Mutating a minibinder against a wild wheat peptidase A1 protein

The target was a peptidase A1 domain-containing protein from Triticum urartu, a wild wheat, and the sequence used may cover only one domain. The site comprised an exposed β-strand and the loops and short helices around it.

Target sequence: MSMRFVQVPKKYPFYYVPLVGISVGHTRLSIPPTVFALKPNGTGGGVIIDSGTPTTALADGAYGPLREELRRQLNGSLVSPPANSGMDLCMVVAHEKTVPSLVFHFSGGADMVLPPENYWVRLDNSTSCMVMHISNGMSVIGKFQLQNMHLLYDLAKDELSFQRADCSSL

Starting binder, 66 residues: MVVFELFPDARRSDLEKVIRLAREILRKARKNPDSKVHVYINKNGMFRFIIEVEGKSRAIYVRLSP

Predicted structure:
Amino acid sequence: MSMRFVQVPKKYPFYYVPLVGISVGHTRLSIPPTVFALKPNGTGGGVIIDSGTPTTALADGAYGPLREELRRQLNGSLVSPPANSGMDLCMVVAHEKTVPSLVFHFSGGADMVLPPENYWVRLDNSTSCMVMHISNGMSVIGKFQLQNMHLLYDLAKDELSFQRADCSSL
Amino acid sequence: MVVFELFPDARRSDLEKVIRLAREILRKARKNPDSKVHVYINKNGMFRFIIEVEGKSRAIYVRLSP
């Protein structure tokens, strides 16, 4: 699947992507489009893809709906995060197969599917936690979420293409 | 940064170097509109970059540890 990068002034050092929605499994979240918009007053905003950032962080207006829908779908499987872990949503490992895929929806109809292994990690033998965090402004699609993908930055077309790939032999 | 503990085989300073290198490769590619950059990422924090310019390609592997 492919998308065009969002056009930004050359002074902006990031690859901006046209994220317009998120689904948790088959449920499309109610997120106003302005949550992902690059702000005109220079206060930031927008969504970048940055394989150099360890994990995804989402603006508050997207993180909240995502968190609450996951709490609803994983009802009864969630446990308190380990102390000092920095994690928000955690579950017992025995239930990690119930974790839905996420879908990032991009303008133009491209959908990036994140299966459970692309946004949940085992912290120990008993606990698995979501690896996504709240951002203060700009949203970033990070390295952990992009594992086992082939990303193509086609700079002549100013496009990003992506597909699942077996990266286990790298 | 608690998040860096997701890559237990890597030291924090190694992750910071990988972040900087990945950003540098992609930033340099943007300055050449004839280029294509293929990026593959595995769970151990390894990158594979294949950079194509005018039909020629060069592979770069980035490892977090020896």

The binder's second strand paired with target L151 and Y153, while its helix lay against target Y15 and the loop from D50 to P54. Each mutant was compared with the parent, the best design up to that point. All structures and binding changes were computed, and none was measured in the lab.

The first mutant was V2→T + V18→Q + V39→Y + G45→F. Binder V2 grazed target S85, V18 had no steady contact, V39 paired with target L151 and lay against Y153, and the G45 backbone hydrogen-bonded to target K143. These mutations were predicted to render the binder less sticky, and the parent stayed. No reliable pose emerged. Aromatic rings at 39 and 45 may have crowded places where small residues had sat.

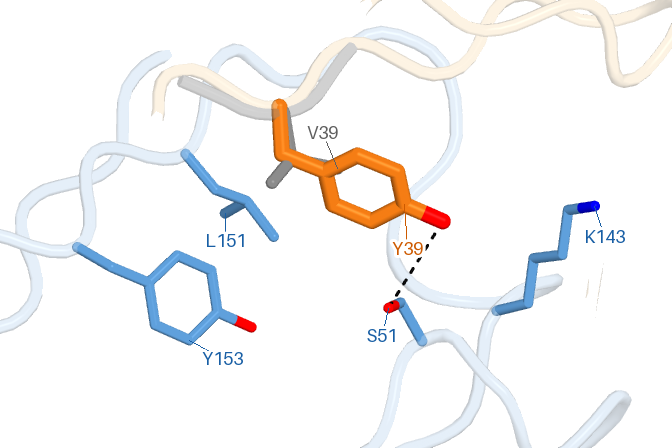
V39→Y by target S51, K143, L151 and Y153, with the old side chain gray, the new one orange and the target blue. Throughout, dashed lines are the polar contacts of just the one model drawn; the description keeps to bonds found in a majority of the models.

In F7→L + L26→E + Y40→E, binder F7 had touched target F144, L26 had met Y15 and Y153, and Y40 had covered H150, C167 and L170. Were these adopted, the target would be held far more weakly, the prediction said. The complex could not be modelled with confidence, perhaps because two carboxylates now faced largely nonpolar surfaces.

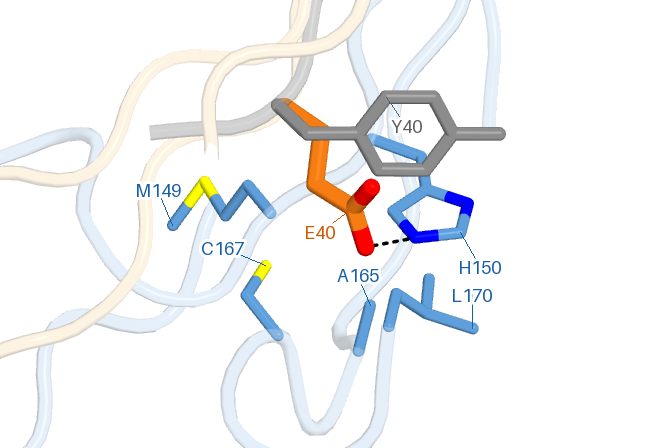
Y40→E near target M149, H150, A165, C167 and L170.

Next came F4→Y + L6→S + I19→T. Binder F4 had no steady partner, L6 rested on target V121 and V131, and I19 on G52 and P54. Relative to the parent, the predicted interaction was stronger, and this mutant became the parent. Y4 still made no lasting contact, S6 met target F144, and T19 kept only G52. The contacts did not explain the gain.

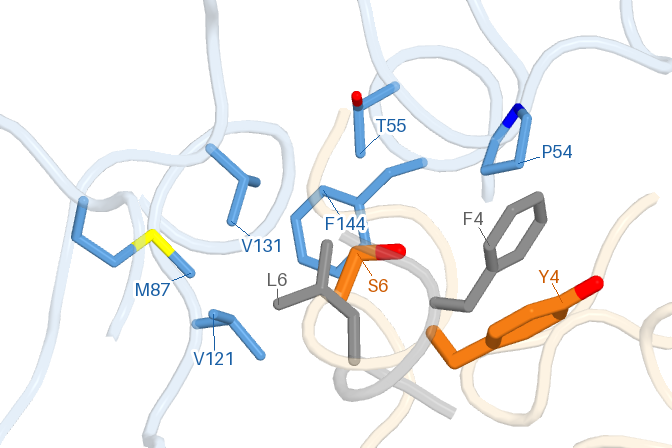
L6→S and F4→Y with target P54, T55, M87, V121, V131 and F144.

T19→L + V39→L changed the binder threonine over target G52 and the valine against target L151 and Y153. The computed association was favored over the parent's, so both mutations were carried forward. L19 reached target P54 as well as G52, while L39 kept its backbone bond and packing with L151 but left Y153. Leucine plausibly covered the glycine and proline better than polar threonine did, although neither mutation was tested alone.

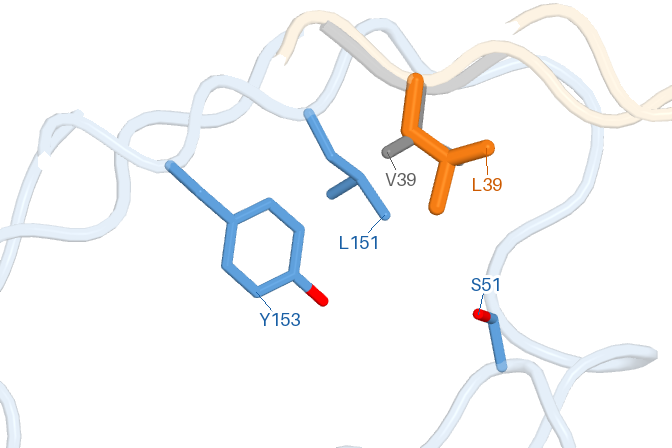
V39→L beside target S51, L151 and Y153.

L19→I + R23→E + R30→E + K36→E followed. Binder L19 lay on target G52 and P54, R23 formed a salt bridge with D50, R30 hydrogen-bonded to the F14 backbone, and K36 lay along D154. This mutant performed far worse than the parent in the prediction and gave no dependable pose. Charge reversal was a likely cause, since glutamates at 23 and 36 would face target aspartates, and one at 30 could not donate arginine's hydrogen bond.

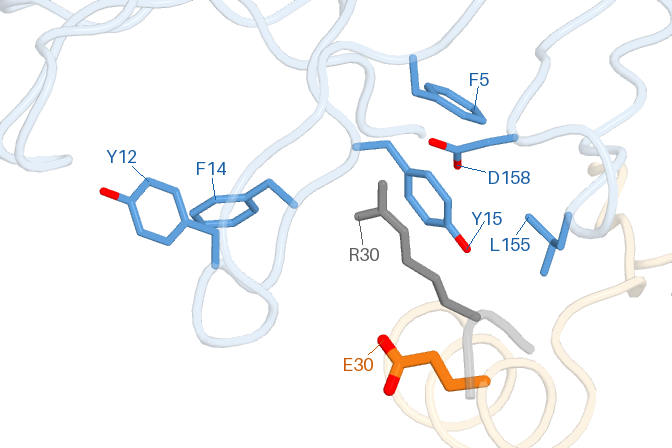
R30→E overlaid on the parent's pose, with target Y12, F14, Y15, L155 and D158.

In K31→E + N42→D + K43→S + R48→L, binder K31 had no steady contact, N42 had touched target C167 and L170, K43 had brushed Q147, and R48 had rested on L170. The set was predicted to make the binder stickier, and the mutant became the parent. The new side chains touched the target lightly at most. Elsewhere, binder R23 regained a hydrogen bond to target T53, A29 met L155, and Y40 reached A165. The binder may have settled differently, or benefited from its lower positive charge, but no single mutation could be credited.

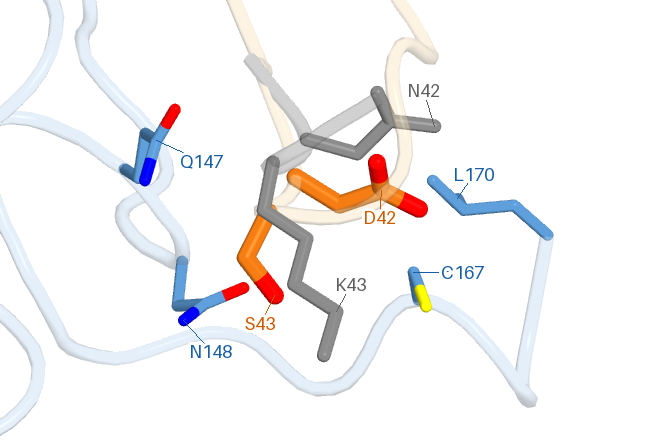
N42→D and K43→S near target Q147, N148, C167 and L170.

A29→L + K36→S + Y40→N altered binder residues lying on target L155, on L152 and D154, and on the patch around M149, A165 and C167, respectively. With these adopted, the expected hold on the target would be much weaker, so the parent was kept. No pose could be trusted. Asparagine probably covered too little of the patch, and leucine may have been too large at 29.

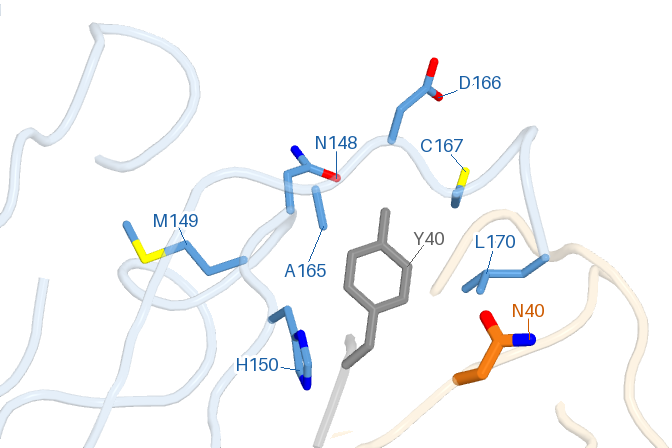
Y40→N overlaid on the parent's pose, with target N148, M149, A165, C167 and L170.

A29→Y + L48→R replaced the binder alanine against target L155 and a leucine that grazed target L170. Compared with the parent, the modelled interaction was much weaker. R48 rested on target L170, but Y29 hardly reached L155, and binder L26 stopped packing against target Y15. Since earlier parents had tolerated R48, the likelier culprit was the tyrosine, which may have displaced the helix.

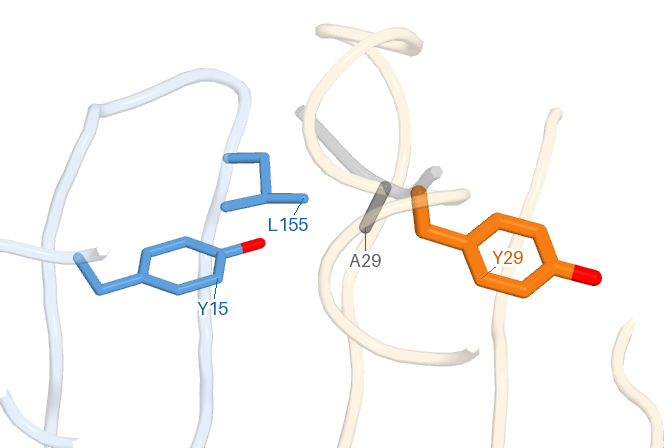
A29→Y beside target Y15 and L155.

Y4→L + N44→K involved two binder residues without steady target contacts. The predicted association was disfavored relative to the parent's. Neither new residue engaged the target. Binder R30 gained a salt bridge to target D158 while A29 lost L155, and these mixed shifts offered no clear explanation.

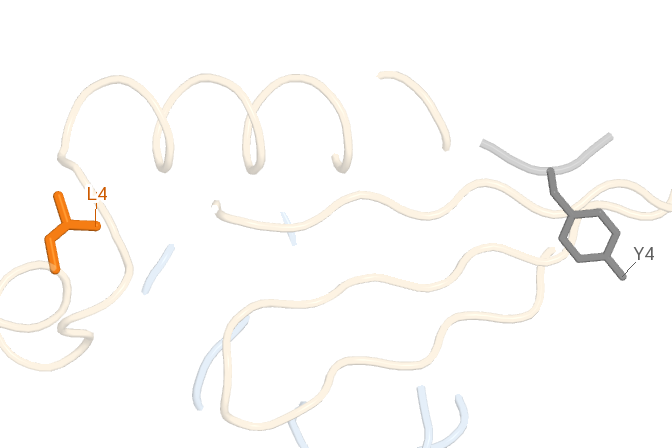
Y4→L with the old binder overlaid on the new pose and no target residue near enough to draw.

In L19→V + R30→Q, binder L19 had covered target G52 and P54, and R30 had bonded to the F14 backbone and leaned on Y15. The mutant was computed to perform far worse than the parent. V19 lost target P54, and Q30 kept Y15 but lost the hydrogen bond. Both shorter side chains apparently fell short. An earlier parent had managed without the P54 contact, which cast more suspicion on position 30.

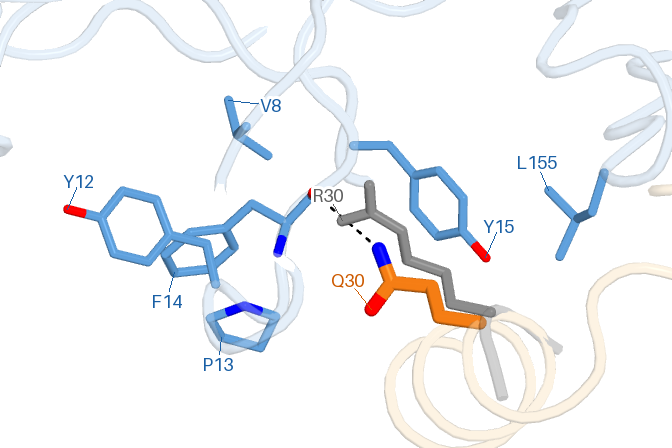
R30→Q with target V8, Y12, P13, F14, Y15 and L155.

N32→R + S35→A + Y40→L + D42→S came next. Binder N32 skimmed target L155, S35 bonded to it backbone to backbone, Y40 spanned the patch from N148 to L170, and D42 grazed Q147, N148 and C167. These changes left the binder less sticky in the model. R32 and A35 behaved like their predecessors, and S42 met target C167 and L170. L40 touched only target H150 and C167, suggesting that leucine lacked tyrosine's reach as well as its hydrogen bond to the C167 backbone.

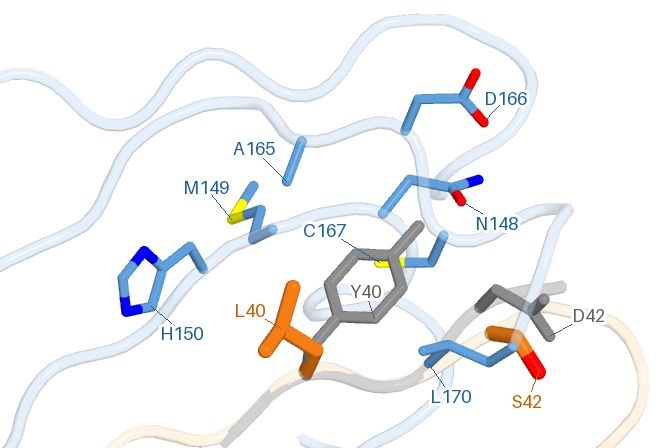
Y40→L and D42→S near target N148, M149, H150, A165, C167 and L170.

In L26→F + A29→G + V37→S + S43→K, binder L26 had sat against target Y15 and Y153, A29 against L155, and S43 lightly against Q147 and N148, while V37 had paired with Y153. Adopting these was predicted to loosen the hold greatly, and no convincing pose was found. Glycine tends to destabilize helices and serine favors strands less than valine does, so the binder's own fold may have suffered.

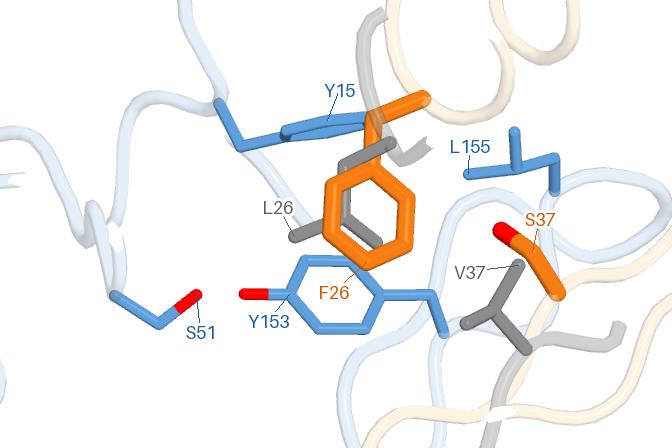
L26→F and V37→S with target Y15, S51, Y153 and L155.

K17→D + S35→A + P66→N changed two binder residues with no steady contact, along with the serine paired to target L155. The computed interaction was weaker than the parent's. A35 kept the backbone bond, and D17 and N66 stayed unengaged, but binder R23 lost target T53 and A29 lost L155. Any effect was probably indirect.

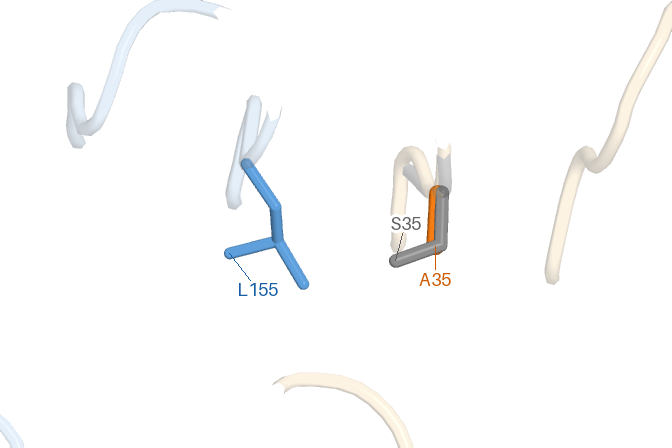
S35→A beside target L155.

L19→Q + L39→W + Y40→F altered the binder's contacts with target G52 and P54, with L151, and with the C167 patch. The modelled association was strongly disfavored relative to the parent's. Q19 left its loop and only brushed target K143, W39 packed against S51 instead of L151 while keeping the backbone pairing, and F40 covered much of the patch without bonding to C167. Polarity at 19, bulk at 39 and the missing hydroxyl could each have contributed.

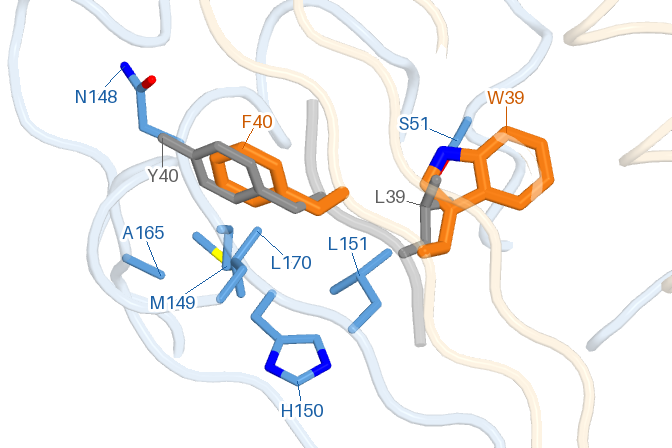
Y40→F and L39→W with target S51, N148, M149, H150, L151, A165 and L170.

In L26→Q + N32→E + K36→R + D42→N, binder L26 had lain against target Y15 and Y153 and K36 along L152 and D154, while N32 and D42 had made only glancing contacts. Predicted performance was far below the parent's. The binder took a different pose, with none of the new residues steadily touching the target. Polar glutamine may have been a poor partner for the two target tyrosines.

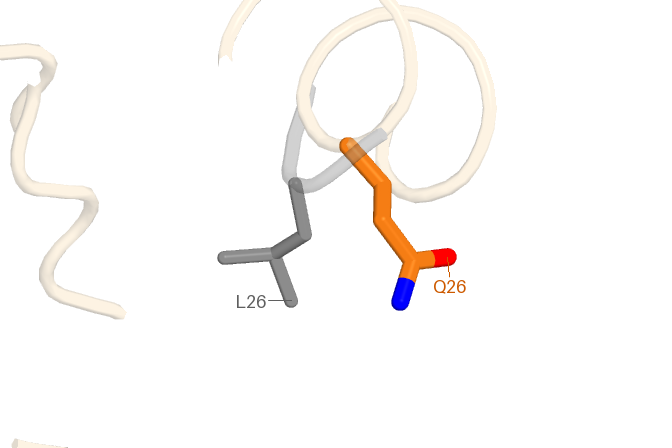
L26→Q with the old binder overlaid on the new pose and no target residue within drawing range.

P33→D + Y40→R + D42→E + M46→R followed. The binder P33 backbone bonded to target A156, Y40 and M46 both rested on C167, and D42 grazed it. The mutations rendered the binder far less sticky in the prediction, leaving no credible pose. Crowding charged side chains around the mostly nonpolar C167 patch was a plausible cause.

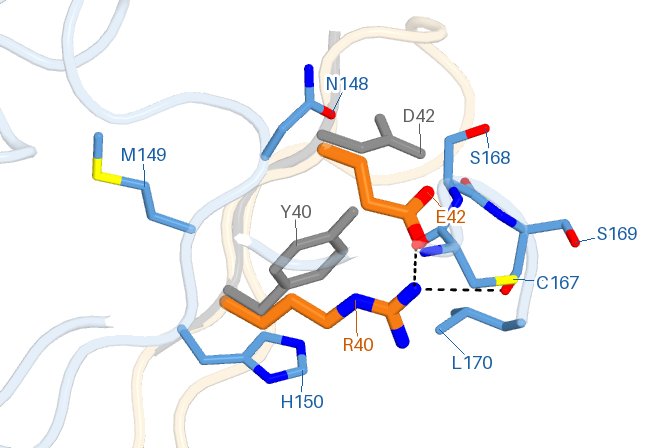
Y40→R and D42→E near target N148, H150, C167, S169 and L170.

S35→A + Y40→E changed the binder residue paired with target L155 and the tyrosine over target M149, A165, C167 and L170. Were the pair adopted, the target would be expected to be held more weakly. A35 kept its backbone bond, and E40 hydrogen-bonded to target H150 but otherwise touched only C167. The new bond apparently did not repay the lost coverage, although S35→A had also appeared in two other weaker mutants.

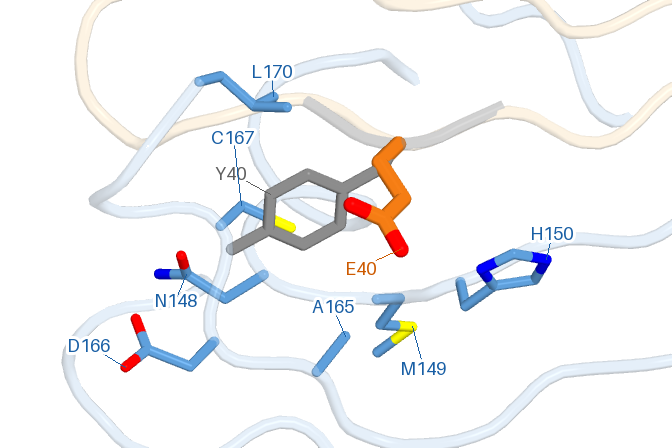
Y40→E with target N148, M149, H150, A165, C167 and L170.

In R30→Q + P33→L, binder R30 had engaged target F14 and Y15, and P33 had bonded to A156. Relative to the parent, the predicted interaction was far weaker. The pose shifted, and neither new residue kept a steady contact. Both mutants carrying R30→Q had now fared badly, consistent with arginine anchoring this end of the helix, though losing the rigid proline may also have mattered.

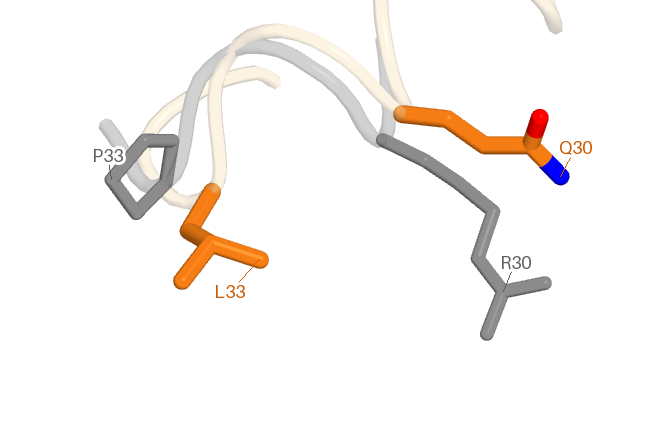
R30→Q and P33→L with the old binder overlaid on the new pose and no target residue close enough to draw.

The best design was therefore the parent that arose from K31→E + N42→D + K43→S + R48→L, which also carried F4→Y + L6→S + I19→L + V39→L relative to the start. It was predicted to bind far better than the starting design, with a confidently modelled interface.

Final binder: MVVYESFPDARRSDLEKVLRLAREILRKARENPDSKVHLYIDSNGMFLFIIEVEGKSRAIYVRLSP

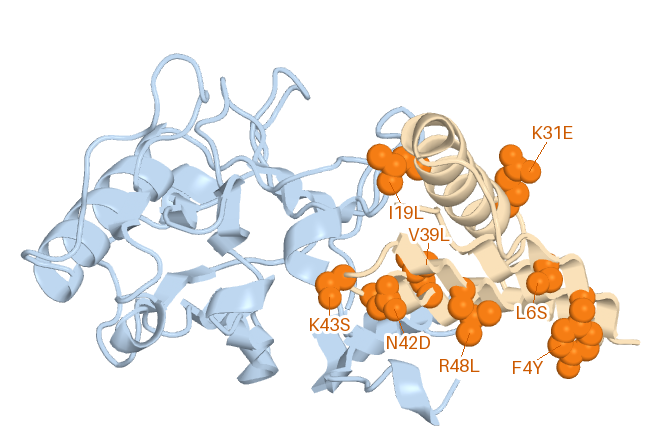
The final complex, with the target pale blue, the binder pale orange and side chains that differ from the start as orange spheres.

The predictions favored a binder that paired its backbone with the target's, through binder P33, S35, V37, L39 and I41. Along that stretch they favored leucine at 39 against target L151, and tyrosine at 40 to cover M149, A165, C167 and L170 and hydrogen-bond to the C167 backbone. Binder K36 lay by target D154, H38 bonded to H150, and M46 and F47 rested on C167 and K143.

On the helix, they favored leucine at 19 over target G52 and P54, arginine at 23 for D50, leucine at 26 against Y15 and Y153, a small alanine at 29 by L155, and arginine at 30 for the F14 backbone. They disfavored mutants with acidic residues at 23, 26, 30 or 36, aromatic bulk at 29 or 39, or any tested replacement of Y40. Because mutations always came in groups, these preferences remained inferences.